# Designing a nanobody against thioredoxin domain-containing protein 12

The target is thioredoxin domain-containing protein 12 from Euthyneura.

Target sequence: MAPFMMLAASALLGSVSAATEQMKSWGKNIHWVSFKEGQRIAREQKKPAMVVIHKSWCRACKALRPRFANSPEIEAMSNDFIMINVEDDDEPRGSEYKPDGAYIPRILFLGPDGQVLNHVFNQKGNSMYKFYYSDAFSIVESMKQVLRLTSGSGRSPVFKGREL

Starting nanobody, numbered sequentially rather than by an antibody scheme: QVKLQQSGGGLVQPGGSLRLSCAASESITGPNAMGWYRQAPGNQRELVATITSEGITKYADSVKGRFTISRDNAKNTVYLQMNNLEPGDTAVYYCNLQIEGRGGRIEDYWGQGTQVTVSS

All structures and binding effects here are computed, not measured, and may be mistaken.

## CDR3 and the target's Trp57 to Ala60

Once histidine is put in place of Glu100, the binder is predicted to grip the target far more loosely than the starting design does. This CDR3 glutamate lies against the target's Cys58 and Arg59 and hydrogen-bonds to the backbone of Arg59 and Ala60. The variant has no reliable bound structure. A carboxylate suits backbone NH groups at the start of a helix, and a mostly neutral ring is probably a poor substitute.

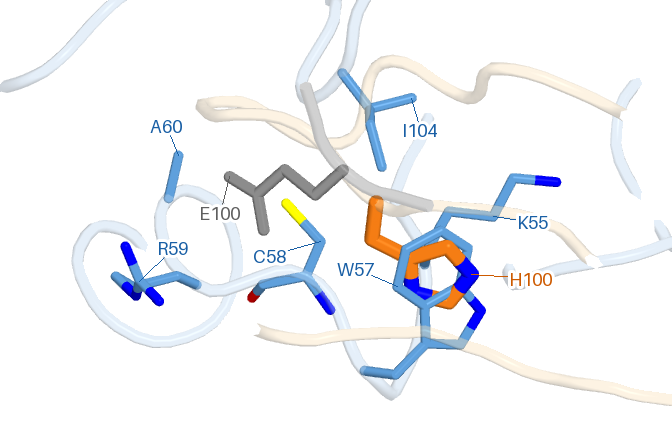
Histidine in place of Glu100, overlaid on the earlier pose near the target's Cys58, Arg59 and Ala60, with the old side chain gray, the new one orange and target residues blue. The close-ups each come from a single predicted structure, whose polar contacts are dashed; the discussion ignores those that don't recur across predictions.

Tryptophan in place of Gln98, compared with the working design, produces much looser predicted binding. The CDR3 glutamine rests against the target's Trp57. Two indole rings could in principle stack, but the variant cannot be placed with confidence, which suggests too little room for a second one.

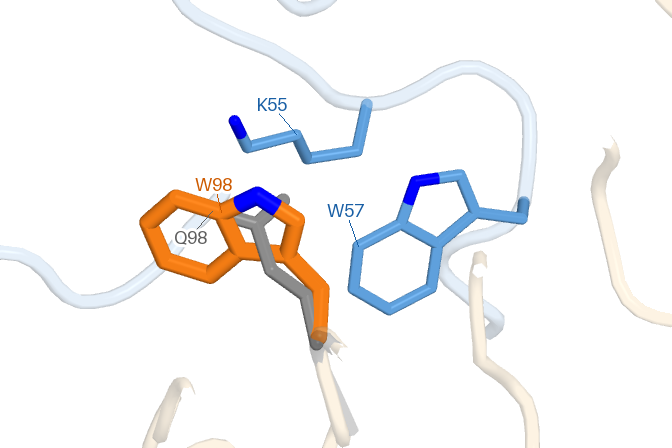
Tryptophan in place of Gln98, overlaid on the earlier pose beside the target's Lys55 and Trp57.

## CDR2 and CDR3 around Trp57 and Tyr129

For glutamate in place of Thr52, the predicted effect on binding is neutral. The CDR2 threonine lies against the target's Trp57. Glutamate keeps that contact and hydrogen-bonds to the target's Ser56, while the backbone of the binder's Arg45 gains a bond to the target's Arg93. The cost of ordering a long, charged side chain may cancel these gains. Thr52 stays.

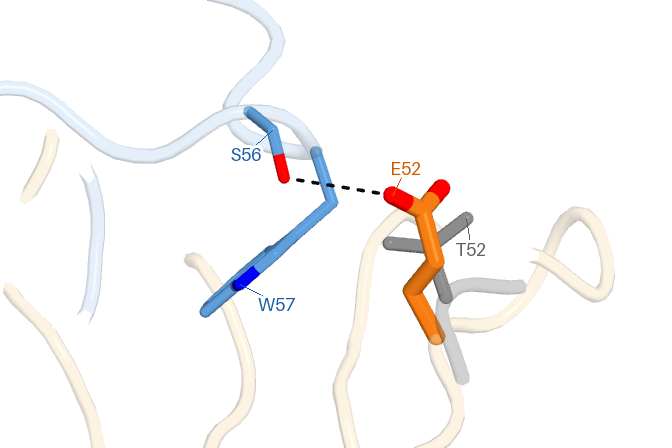
Glutamate in place of Thr52, with the target's Ser56 and Trp57.

The variant with valine in place of Ala33, arginine in place of Gly103 and proline in place of Arg105 is predicted to bind far less tightly than the working design. Ala33 in CDR1 sits against the target's Trp57. In CDR3, Gly103 grazes the target's Tyr103 and Tyr129, and Arg105 both leans on and hydrogen-bonds to Tyr129. No dependable complex emerges. Proline cannot reproduce arginine's bond, and the other mutations add bulk, but their effects cannot be separated.

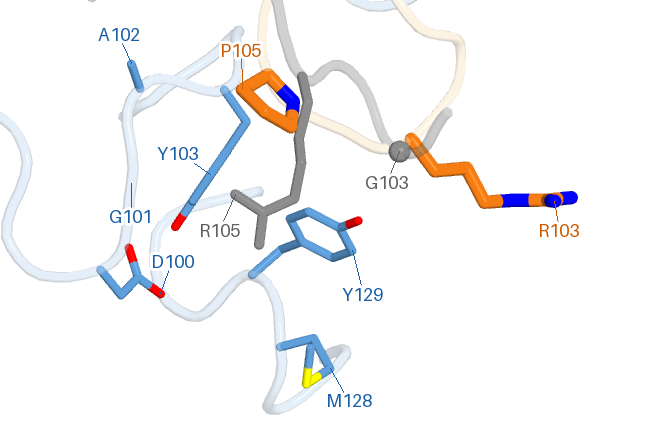
Proline in place of Arg105 and arginine in place of Gly103, overlaid on the earlier pose near the target's Tyr103 and Tyr129.

In the modelled complex, aspartate in place of Thr52 is an affinity-enhancing mutation. Like threonine, it contacts the target's Trp57, and elsewhere the binder's framework Gln44 gains a hydrogen bond to the target's Arg93. The local contacts do not explain the gain, though a short carboxylate may let the binder settle differently. This variant becomes the working design.

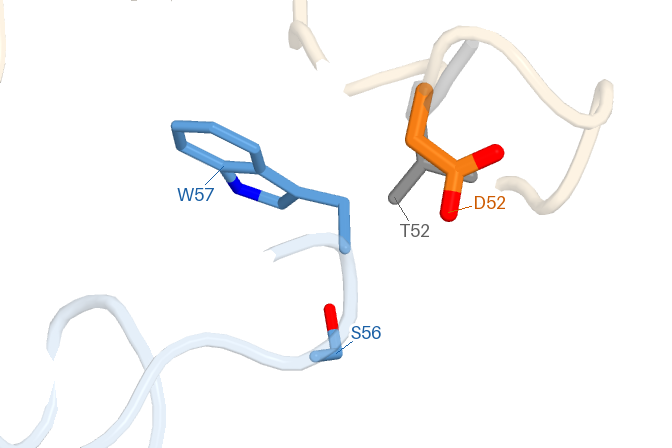
Aspartate in place of Thr52, with the target's Ser56 and Trp57.

Introduced into the working design, valine in place of Asp52 produces a large predicted loss in binding. The aspartate lies against the target's Trp57, whereas the valine variant finds no trustworthy position on the target. Valine has nearly the shape of the original threonine but lacks its hydroxyl. Since threonine, glutamate and aspartate are all accommodated, this site appears to need a polar group.

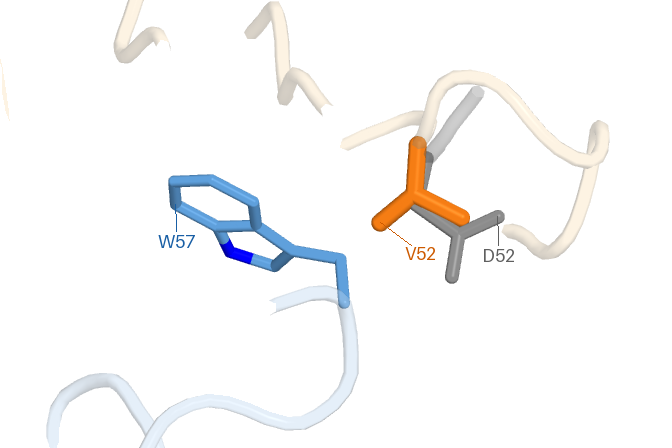
Valine in place of Asp52, beside the target's Trp57.

## CDR1 and its neighbours

With lysine in place of Pro31, tyrosine in place of Gln98 and tryptophan in place of Ile99, the binder is expected to grip the target far more loosely. Pro31 in CDR1 touches the target's Trp57 and Arg59, while in CDR3 Gln98 rests on Trp57 and Ile99 only brushes it. The variant's placement is uncertain. Lysine may be repelled by Arg59, and the rings may crowd Trp57, as suspected for tryptophan at position 98, but no single cause is isolated.

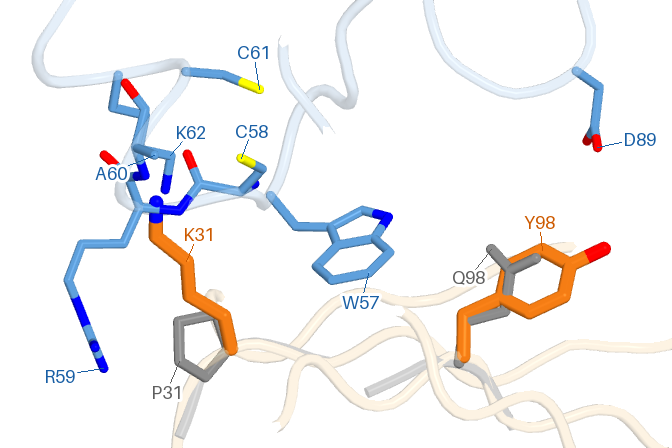
Lysine in place of Pro31 and tyrosine in place of Gln98, overlaid on the earlier pose near the target's Trp57 and Arg59.

Valine in place of Asn32 produces much looser computed binding than the working design shows. This CDR1 asparagine has only marginal contact with the target's Trp57, yet the variant yields no convincing complex. The contacts do not account for this; asparagine may support a loop shape that branched valine disfavors.

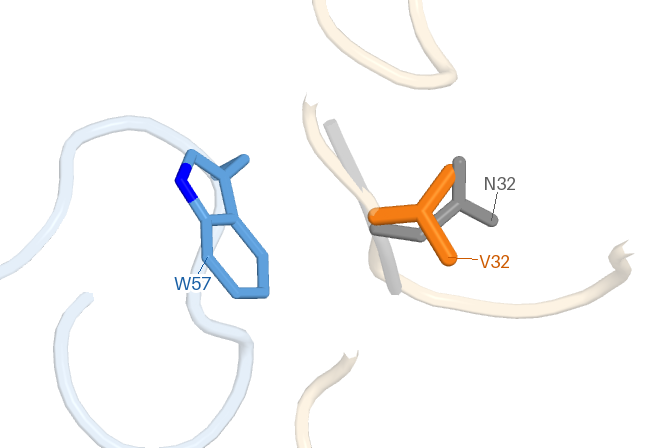
Valine in place of Asn32, near the target's Trp57.

For threonine in place of Pro31, the predicted verdict is unfavorable. Threonine keeps the contact with the target's Trp57 and trades proline's packing against Arg59 for a hydrogen bond. The link between the binder's Gln44 and the target's Arg93 disappears. Proline's rigidity and snug fit may be worth more than an exposed hydrogen bond.

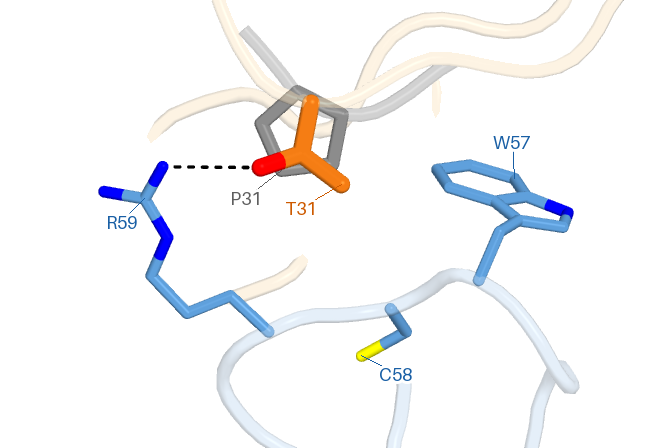
Threonine in place of Pro31, with the target's Trp57, Cys58 and Arg59.

A variant carrying aspartate in place of Asn32, glycine in place of Ala33 and tyrosine in place of Arg102 is predicted to bind far less tightly. The CDR1 pair adjoins the target's Trp57, with Ala33 making the firmer contact, and Arg102 in CDR3 skims the target's Tyr129. No reliable binding mode remains. Glycine removes a methyl group from beside Trp57 and may loosen the loop, although either other mutation could be responsible.

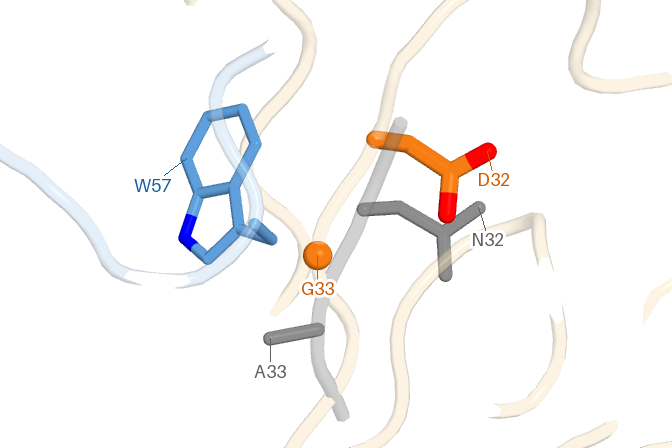
Glycine in place of Ala33 and aspartate in place of Asn32, near the target's Trp57.

Together, glycine in place of Pro31, glycine in place of Ala33 and valine in place of Lys58 sharply reduce predicted affinity. The glycines remove CDR1 side chains that touch the target's Trp57. The binder's Lys58, in CDR2, forms salt bridges with the target's Glu87 and Asp88, which valine cannot do. The variant has no well-defined pose, and lost packing, added flexibility and lost charge pairing could all contribute.

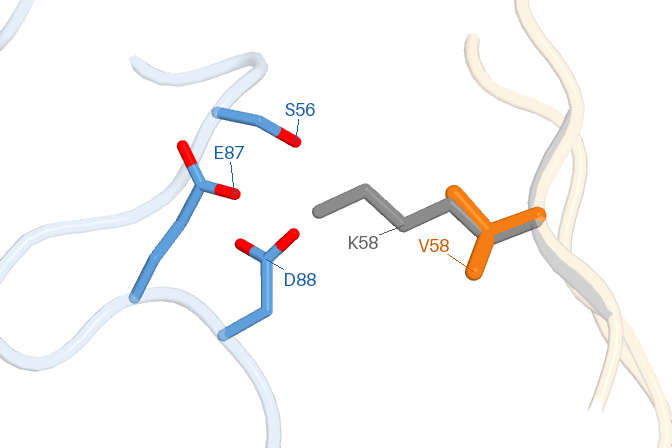
Valine in place of Lys58, overlaid on the earlier pose near the target's Glu87 and Asp88.

## CDR3 and the target's tyrosines

Introduced into the working design, aspartate in place of Ile99 produces a predicted loss in binding. Both residues make only glancing contact with the target's Trp57, but the bond from the binder's Gln44 to the target's Arg93 is lost. The effect seems indirect: a hydrophobic side chain here may help to brace CDR3.

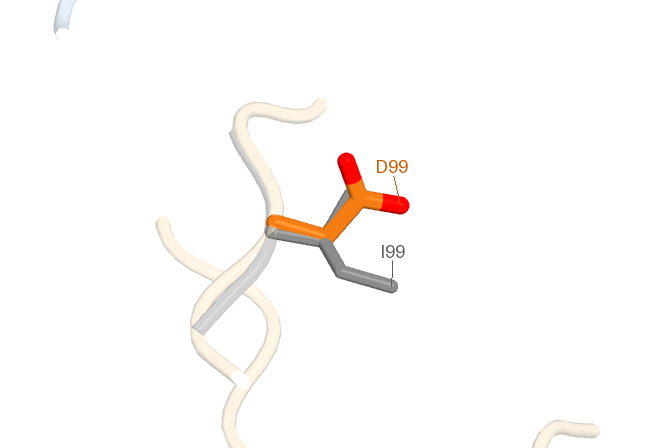
Aspartate in place of Ile99, with no target residue close enough to be drawn.

Once valine is put in place of Gly104, the binder is predicted to grip the target more tightly. The glycine's backbone hydrogen-bonds to that of the target's Ile104. Valine preserves this bond and nestles against the target's Tyr103, Tyr129 and Tyr132, and this added hydrophobic contact plausibly explains the gain. The binder's Arg45 gains a backbone bond to the target's Arg93, while its Glu100 loses the bond to Ala60. Val104 enters the working design.

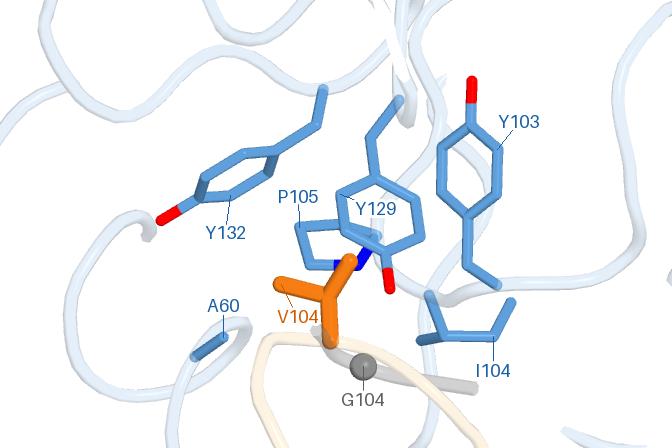
Valine in place of Gly104, with the target's Tyr103, Ile104, Tyr129 and Tyr132.

Phenylalanine in place of Val104 produces looser predicted binding. The backbone bond survives, but the ring lies against the target's Ala60 and Tyr132, giving up Tyr103 and Tyr129. The binder's Gly103 gains a backbone bond to Tyr129, yet its Arg105 loses the bond to that tyrosine, its Glu100 loses packing against Arg59, and its Arg45 loses the bond to Arg93. The ring is probably large enough to displace the loop.

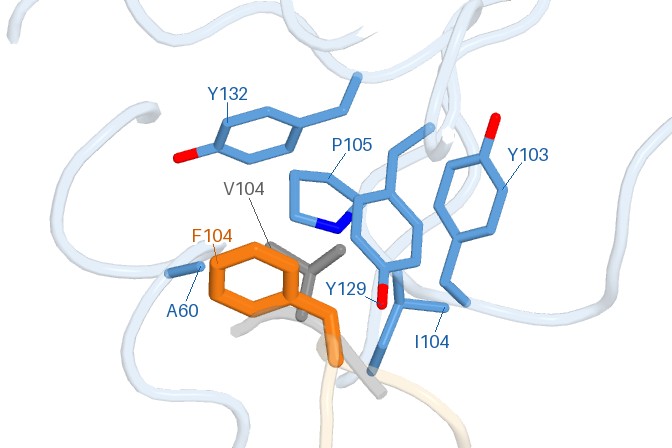
Phenylalanine in place of Val104, with the target's Ala60, Tyr103, Tyr129 and Tyr132.

For valine in place of Ile99, the computed outcome is neutral. Either side chain just brushes the target's Trp57. Unlike aspartate, valine keeps the branched, hydrophobic character, which fits a supporting role within the binder. Ile99 is retained.

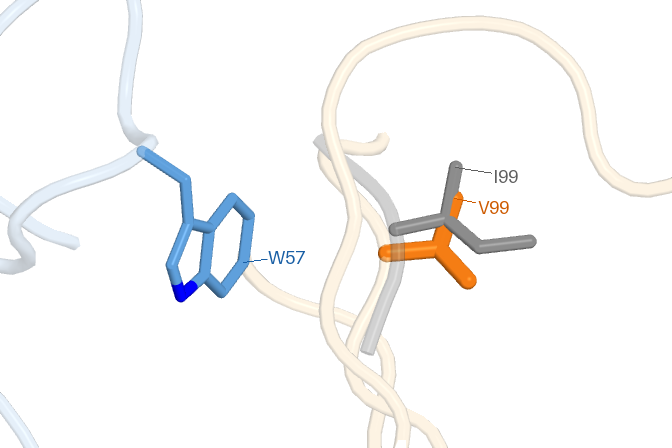
Valine in place of Ile99, near the target's Trp57.

The variant with alanine in place of Arg102, proline in place of Gly103 and glycine in place of Val104 is predicted to bind more tightly than the working design. Alanine gives up arginine's faint contact with the target's Tyr129. Proline lightly touches the target's Arg59, Ala60 and Tyr132, where Gly103 has no lasting contact. Gly104 sheds valine's tyrosine contacts but keeps the backbone bond to the target's Ile104, and the binder's Glu100 regains its bond to Ala60. A proline-glycine pair may preorganize a turn, though no mutation can be credited alone. All three are kept.

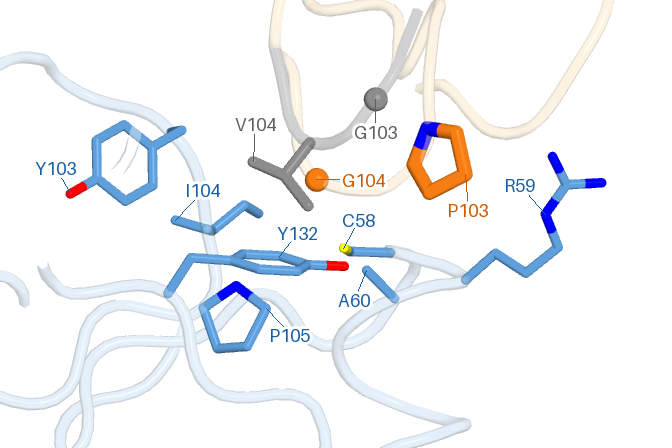
Glycine in place of Val104 and proline in place of Gly103, with the target's Arg59, Ala60, Ile104 and Tyr132.

## The interface as a whole

This last variant is the best overall, with a confidently modelled interface and far stronger predicted binding than the starting design. It differs from the start by Asp52, Ala102 and Pro103.

Final sequence: QVKLQQSGGGLVQPGGSLRLSCAASESITGPNAMGWYRQAPGNQRELVATIDSEGITKYADSVKGRFTISRDNAKNTVYLQMNNLEPGDTAVYYCNLQIEGAPGRIEDYWGQGTQVTVSS

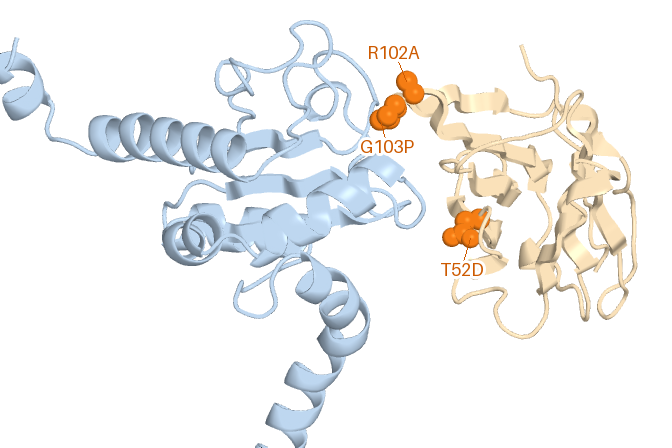
The final complex, with the target pale blue, the binder pale orange and the side chains that differ from the start as orange spheres.

The predictions favor a binder that surrounds the target's Trp57 with Ala33, a short polar Asp52, Gln98 and Ile106. They favor keeping Pro31 and Asn32 in CDR1 and a branched hydrophobic residue at position 99. In CDR3, they favor the Glu100 carboxylate against the backbone of the target's Arg59 and Ala60, and a backbone bond from position 104 to the target's Ile104. That position suits valine after Gly103, or glycine alongside Ala102 and Pro103.

Around this core, the final model pairs the binder's Arg105 with the target's Tyr129, Glu54 with Lys62, and Lys58 with Glu87 and Asp88. Framework Tyr37 and Leu47 meet the target's Asp89, and Gln44 and Arg45 meet its Arg93. None of these binder residues is tested alone.

The predictions disfavor large rings at positions 98 and 104, histidine at 100, valine at 32 or 52, threonine at 31 and aspartate at 99. An extra hydrogen bond does not by itself improve predicted binding, and a residue with little target contact may still be needed to shape its loop.